# An antibody Fv against a Bacillaceae ABM domain protein

A helix-borne lysine, contacted by both chains of the starting antibody, marked this site on an ABM domain-containing protein from Bacillaceae. All structures and binding outcomes here were computed, and none was measured.

Target: MNDEITVFMEYKIKAEFDEQYKTLMNSISSKLNAGGAADVHWYKAADQDSLYVEFFKVETYSMYLSLKEARLQKDVPVYSKLHEMIDGGAAKLHCWAFIKQNLEGKD

Starting Fv: VH: QVQLQQSGAEVKKPGESLKISCEASGYKSTLFWIGWVRQMPGKGLEWMGIILIADSYTRYSPPFQGQVTITADRSITTAYLEWSSLKASDTAMYYCARDVNFAFGYTFDPWGQGTLVTVSS VL: DIQMTQSPDSLAVSLGERATINCESSQTLYYSDDEFQELAWYQQKPGQPPKLLISWGDELASGVPDRFSGSGSGTSFTLTISSLQAEDVAVYYCQQYFKAPVTFGQGTRLEIK

The prefixes H: and L: denote the heavy and light chains, each numbered sequentially, and unprefixed residues belong to the target. Each mutant was built from and compared with the reference, the best design up to that point.

## 1. H:Arg59 and H:Phe104

This mutant paired H:arginine 59 to lysine with H:phenylalanine 104 to valine. The CDR-H2 arginine had grazed Ala34, Gly35 and Gly36, and the CDR-H3 ring had rested against Lys31, Val76, Val78 and Tyr79. According to the prediction, the pair made the binder worse at holding the target. The lysine only brushed Asn33 and Ala34, while the valine gained a backbone hydrogen bond to Lys31 but lost Val78. Either change could have been responsible.

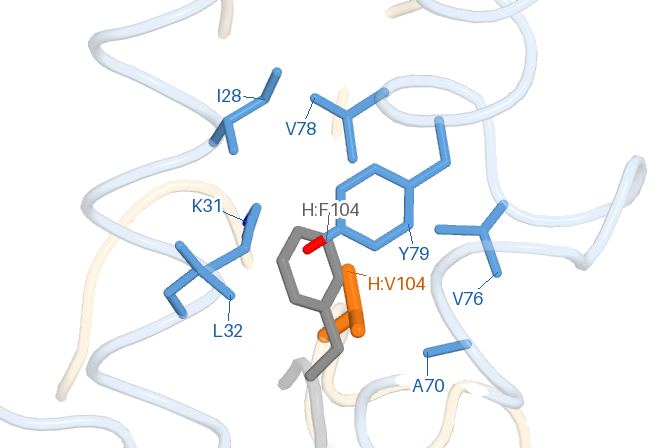
H:phenylalanine 104 to valine near Lys31, Val76, Val78 and Tyr79, with the old side chain gray, the new one orange and target residues blue. Throughout, dashed lines are the polar contacts of just the one model drawn; only those that persist from model to model count as bonds in the text.

## 2. H:Leu31 and L:Glu59

The changes were H:leucine 31 to alanine, in CDR-H1, and L:glutamate 59 to proline, in CDR-L2. The leucine had lain against Ser62 and Leu65, and the glutamate had skimmed Pro77. With both introduced, predicted binding weakened sharply. No reliable complex emerged, so lost packing and a proline-distorted loop both remained possible causes.

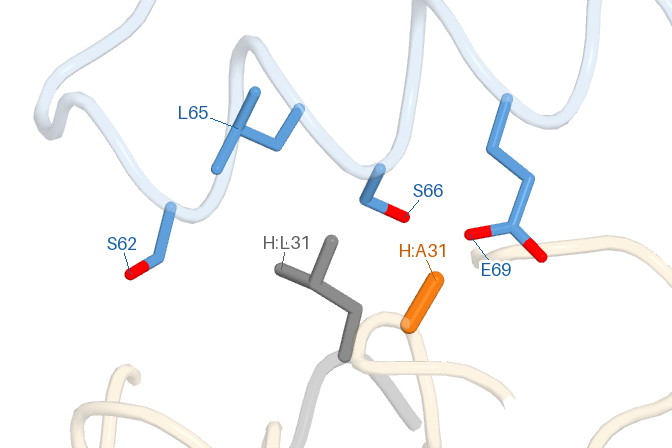
H:leucine 31 to alanine beside Ser62 and Leu65.

## 3. H:Leu31 and L:Tyr31

H:leucine 31 to glutamine accompanied L:tyrosine 31 to tryptophan. The leucine had covered Ser62 and Leu65, and the CDR-L1 tyrosine had touched Ser27 and hydrogen-bonded to Ser30. The pair weakened the modelled interaction. Glutamine kept the leucine's contacts and added Ser66, but tryptophan, lacking a hydroxyl, lost the Ser30 bond. Lys31 also lost packing from L:Glu38 and a bond from the L:Tyr97 backbone. These losses may have outweighed a new bond between H:Ser29 and Glu69.

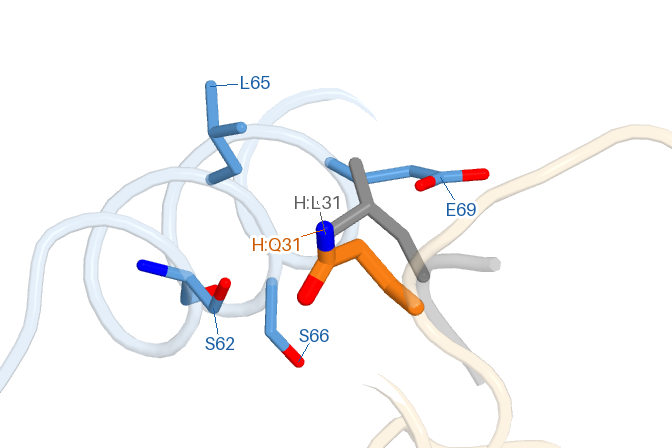
H:leucine 31 to glutamine beside Ser62, Leu65 and Ser66.

## 4. L:Phe36

L:phenylalanine 36 to asparagine replaced a CDR-L1 ring that had sat against Pro77, Val78 and Lys81. The prediction made this mutant worse at holding the target. Asparagine scarcely reached Pro77, suggesting that a small polar group could not cover this largely hydrophobic patch.

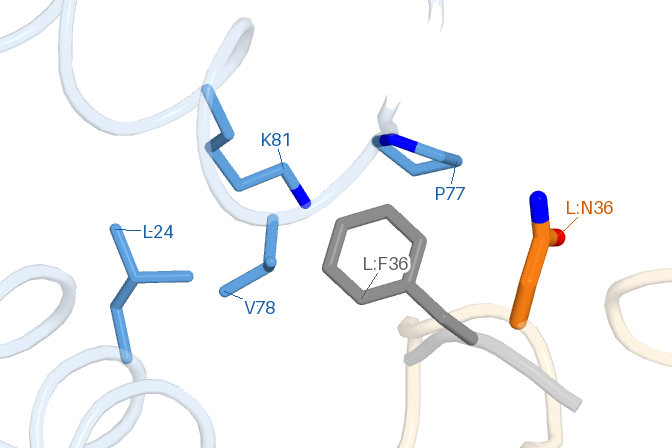
L:phenylalanine 36 to asparagine facing Pro77, Val78 and Lys81.

## 5. L:Ser32 and L:Phe36

L:serine 32 to leucine was combined with L:phenylalanine 36 to leucine. The serine had grazed Thr23, and the ring had covered Pro77, Val78 and Lys81. With these changes, computed binding weakened. Yet L:Leu36 kept the ring's partners and L:Leu32 settled against Thr23, Leu24 and Lys81, so the contacts did not explain the decline.

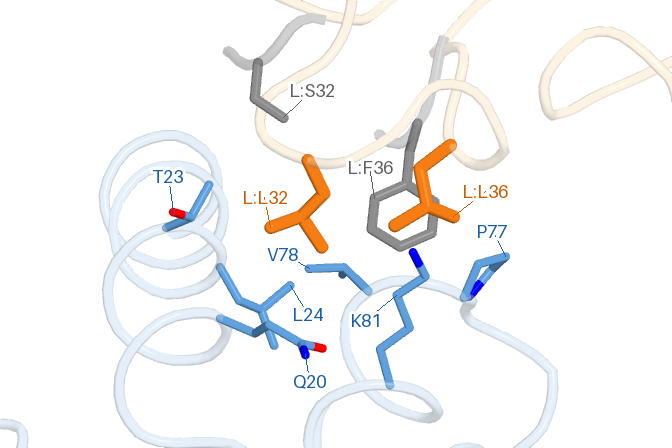
L:serine 32 to leucine and L:phenylalanine 36 to leucine near Thr23, Leu24, Pro77, Val78 and Lys81.

## 6. H:Phe104 and L:Phe36

H:phenylalanine 104 to glutamine joined L:phenylalanine 36 to leucine. The heavy-chain ring had touched Lys31, Val76, Val78 and Tyr79, and the light-chain ring Pro77, Val78 and Lys81. The pair left the predicted interaction about the same. Leucine again preserved its patch, while glutamine hydrogen-bonded to Tyr79 and the Lys31 backbone and met Leu67 and Ala70. Polar bonds may have compensated for the lost valine contacts.

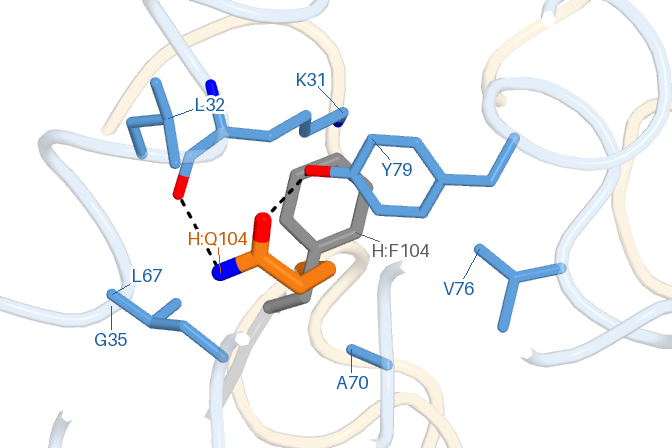
H:phenylalanine 104 to glutamine among Lys31, Leu67, Ala70 and Tyr79.

## 7. H:Gly105

H:glycine 105 to leucine added a side chain where CDR-H3 had only brushed Lys31. According to the prediction, the binder held the target about as well as before. The leucine and H:Asn101 both reached Val76, but H:Phe104 lost Lys31, perhaps cancelling the gain.

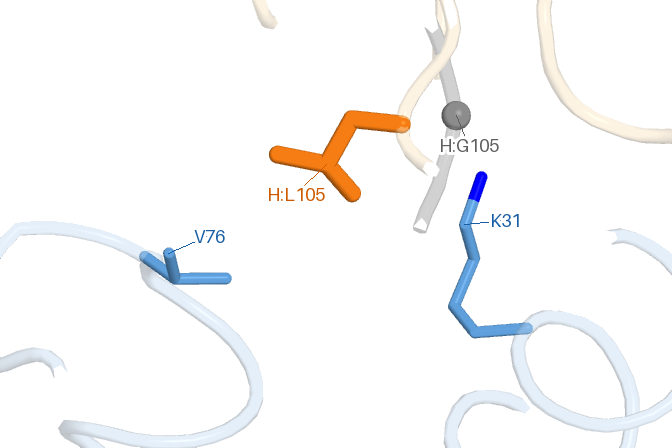
H:glycine 105 to leucine near Lys31 and Val76.

## 8. H:Asp55 and L:Glu59

This mutant carried H:aspartate 55 to threonine and L:glutamate 59 to aspartate. The CDR-H2 aspartate had hydrogen-bonded to Thr60 and touched Ser62, while the glutamate had skimmed Pro77. With both introduced, predicted binding fell steeply. No dependable pose was found. Disrupting the Thr60 bond was a plausible cause, though the light-chain change could not be excluded.

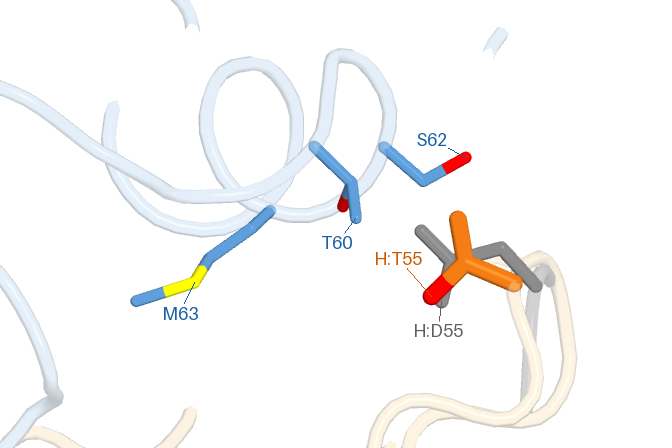
H:aspartate 55 to threonine, overlaid on the reference pose beside Thr60 and Ser62.

## 9. H:Asn101 and L:Glu59

H:asparagine 101 to glutamate came with L:glutamate 59 to arginine. The old residues had lightly touched Ala70 and Pro77, respectively. The pair strengthened the modelled interaction and was carried into the new reference. Arginine packed against Pro77, and the new CDR-H3 glutamate lay loosely near Lys31, Ala70 and Val76. L:Asp33 gained a salt bridge to Lys81 and L:Ser32 a bond to the Thr23 backbone, while H:Phe104 moved from Lys31 toward Met63. Closer packing and an acid near Lys31 may both have helped.

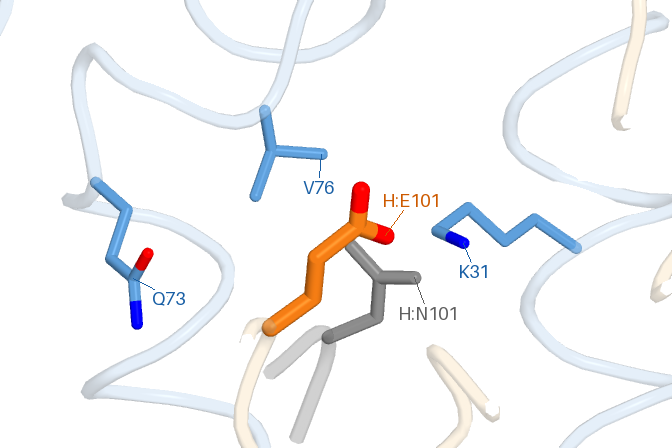
H:asparagine 101 to glutamate near Lys31 and Val76.

## 10. H:Asp55 and L:Arg59

The changes were H:aspartate 55 to glutamine and L:arginine 59 to isoleucine. The aspartate had bonded to Thr60 and touched Ser62, and the arginine had rested on Pro77. The prediction made this mutant far worse at holding the target. Again no trustworthy complex formed. A short carboxylate may suit Thr60 best, but both H:Asp55 replacements came with a change at L:59, leaving the cause unresolved.

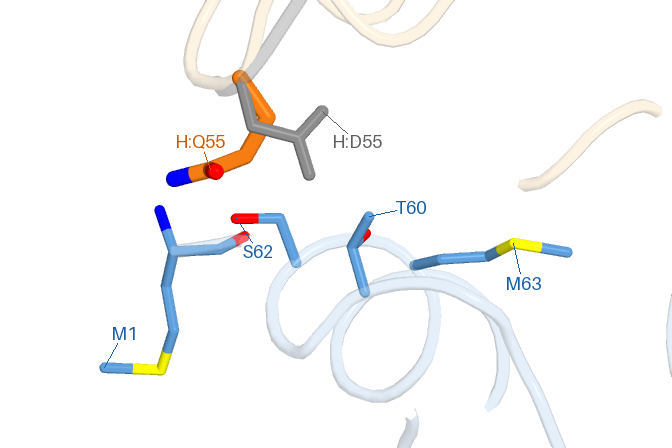
H:aspartate 55 to glutamine, overlaid on the reference pose near Thr60, Ser62 and Met63.

## 11. H:Phe104 and L:Tyr30

H:phenylalanine 104 to leucine was paired with L:tyrosine 30 to threonine. The phenylalanine now lay against Gly35, Met63 and Leu67, and the tyrosine had no stable target contact. With both changes, computed binding stayed about the same. Leucine met Ala34 and Gly35, and threonine remained unengaged. A new bond from H:Tyr106 to the Ala34 backbone may have offset the loss of light-chain bonds to Thr23 and Lys81.

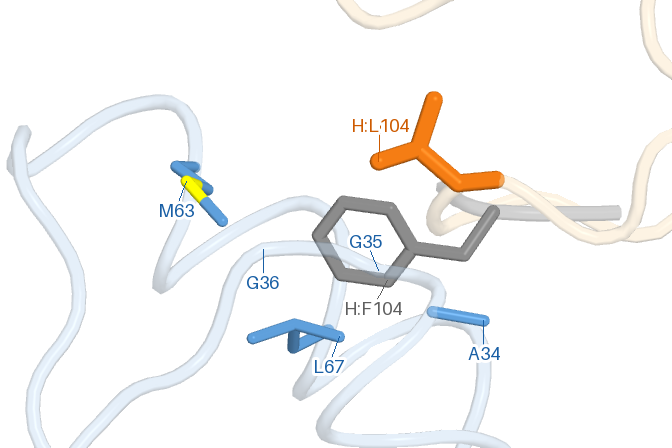
H:phenylalanine 104 to leucine near Ala34, Gly35, Met63 and Leu67.

## 12. H:Leu31 and H:Tyr57

H:leucine 31 to threonine accompanied H:tyrosine 57 to isoleucine. The leucine had covered Ser62, Leu65 and Ser66, while the CDR-H2 tyrosine had bonded to Glu59 and touched Met63. The pair left the predicted interaction essentially unchanged. Threonine retained Leu65 and Ser66, and isoleucine lay against Glu59 and Thr60. H:Arg59 traded its Ala34 backbone bond for a salt bridge to Glu59, possibly standing in for the missing hydroxyl.

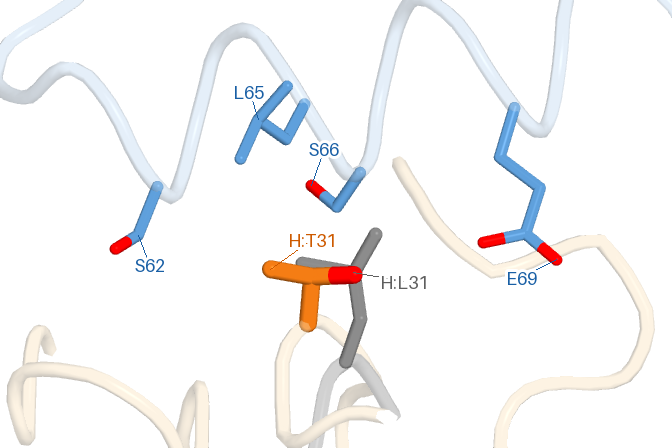
H:leucine 31 to threonine beside Ser62, Leu65 and Ser66.

## 13. H:Phe104

H:phenylalanine 104 to proline removed the aromatic ring from Gly35, Met63 and Leu67. According to the prediction, it made the binder better at holding the target, and the mutant became the reference. Proline kept only Gly35, and light-chain bonds to Thr23 and Lys81 were lost. However, H:Tyr106 packed on Ala34 and bonded to its backbone, and the H:Phe102 backbone bonded to Gln73. Since the leucine mutant had also gained the Ala34 bond without improving, proline's restraint of the loop may have mattered more.

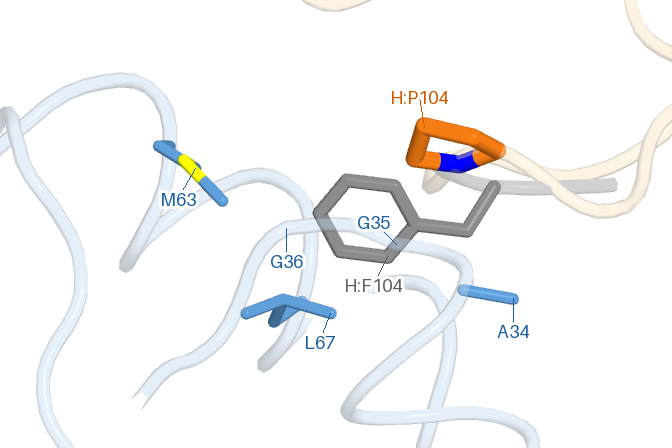
H:phenylalanine 104 to proline near Ala34, Gly35, Met63 and Leu67.

## 14. L:Ser32

L:serine 32 to valine altered a residue that had grazed Thr23 and Asn26. With it introduced, predicted binding stayed about the same. Valine only brushed Thr23, probably burying too little surface to matter.

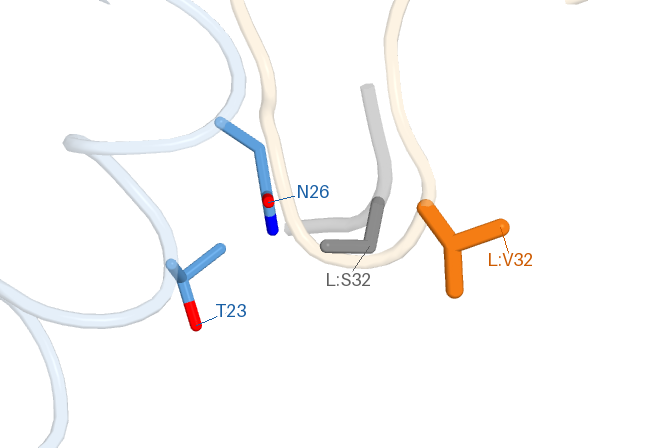
L:serine 32 to valine near Thr23 and Asn26.

## 15. H:Phe102 and H:Phe108

H:phenylalanine 102 to glycine was combined with H:phenylalanine 108 to tyrosine, both in CDR-H3. H:Phe102 had packed against Glu69, Ala70 and Gln73, with its backbone bonded to Ser66 and Gln73, whereas H:Phe108 had no lasting target contact. The pair strengthened the modelled interaction and was kept. Glycine merely skimmed Ser66 and Ala70, and the tyrosine remained unengaged. Meanwhile H:Trp33 gained Met63, and H:Tyr57 bonded to Glu59 and touched Thr60. The heavy chain may have seated better, but neither change was tested alone.

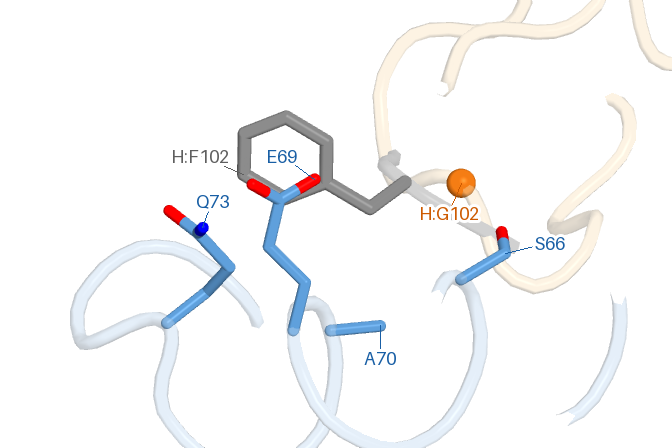
H:phenylalanine 102 to glycine near Ser66, Glu69, Ala70 and Gln73.

## The best design and what the target favored

Mutant 15 was the best overall, with a confidently modelled interface and far better predicted binding than the start. It carried H:Glu101, H:Gly102, H:Pro104, H:Tyr108 and L:Arg59.

Final Fv: VH: QVQLQQSGAEVKKPGESLKISCEASGYKSTLFWIGWVRQMPGKGLEWMGIILIADSYTRYSPPFQGQVTITADRSITTAYLEWSSLKASDTAMYYCARDVEGAPGYTYDPWGQGTLVTVSS VL: DIQMTQSPDSLAVSLGERATINCESSQTLYYSDDEFQELAWYQQKPGQPPKLLISWGDRLASGVPDRFSGSGSGTSFTLTISSLQAEDVAVYYCQQYFKAPVTFGQGTRLEIK

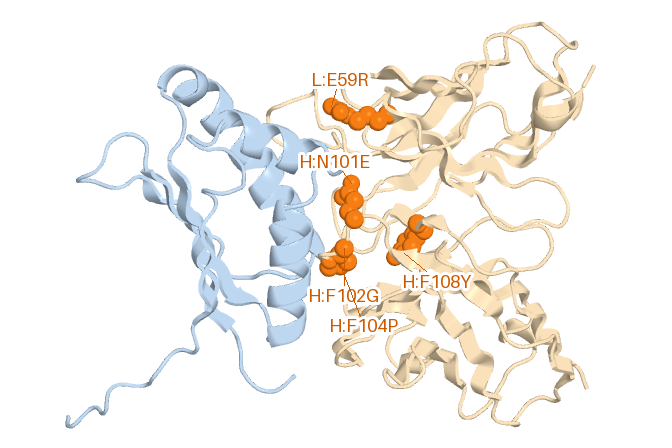
The final complex, with the target pale blue, the binder pale orange and side chains that differ from the start as orange spheres.

The predictions favored a large hydrophobic side chain at L:36 over Pro77 and Val78, flanked by L:Trp56 and L:Arg59. Acids suited the target's lysines, with H:Glu101 ultimately bridging to Lys31 and L:Glu35 to Lys81, while L:Tyr31 lay against Asn26 and Ser30. Across the site, H:Asp55 bonded to Thr60, H:Trp33 to Ser66 and H:Tyr57 to Glu59, with H:Leu31 covering Leu65. In CDR-H3, the models preferred proline at H:104 and accommodated glycine at H:102, with H:Tyr106 against Ala34 and Gly35.

They disfavored a small polar residue at L:36, and extra hydrophobic bulk at H:105 or L:32 brought no predicted gain. The largest predicted losses came when L:59 was changed together with H:Asp55 or with H:leucine 31 to alanine, so those positions called for the most caution.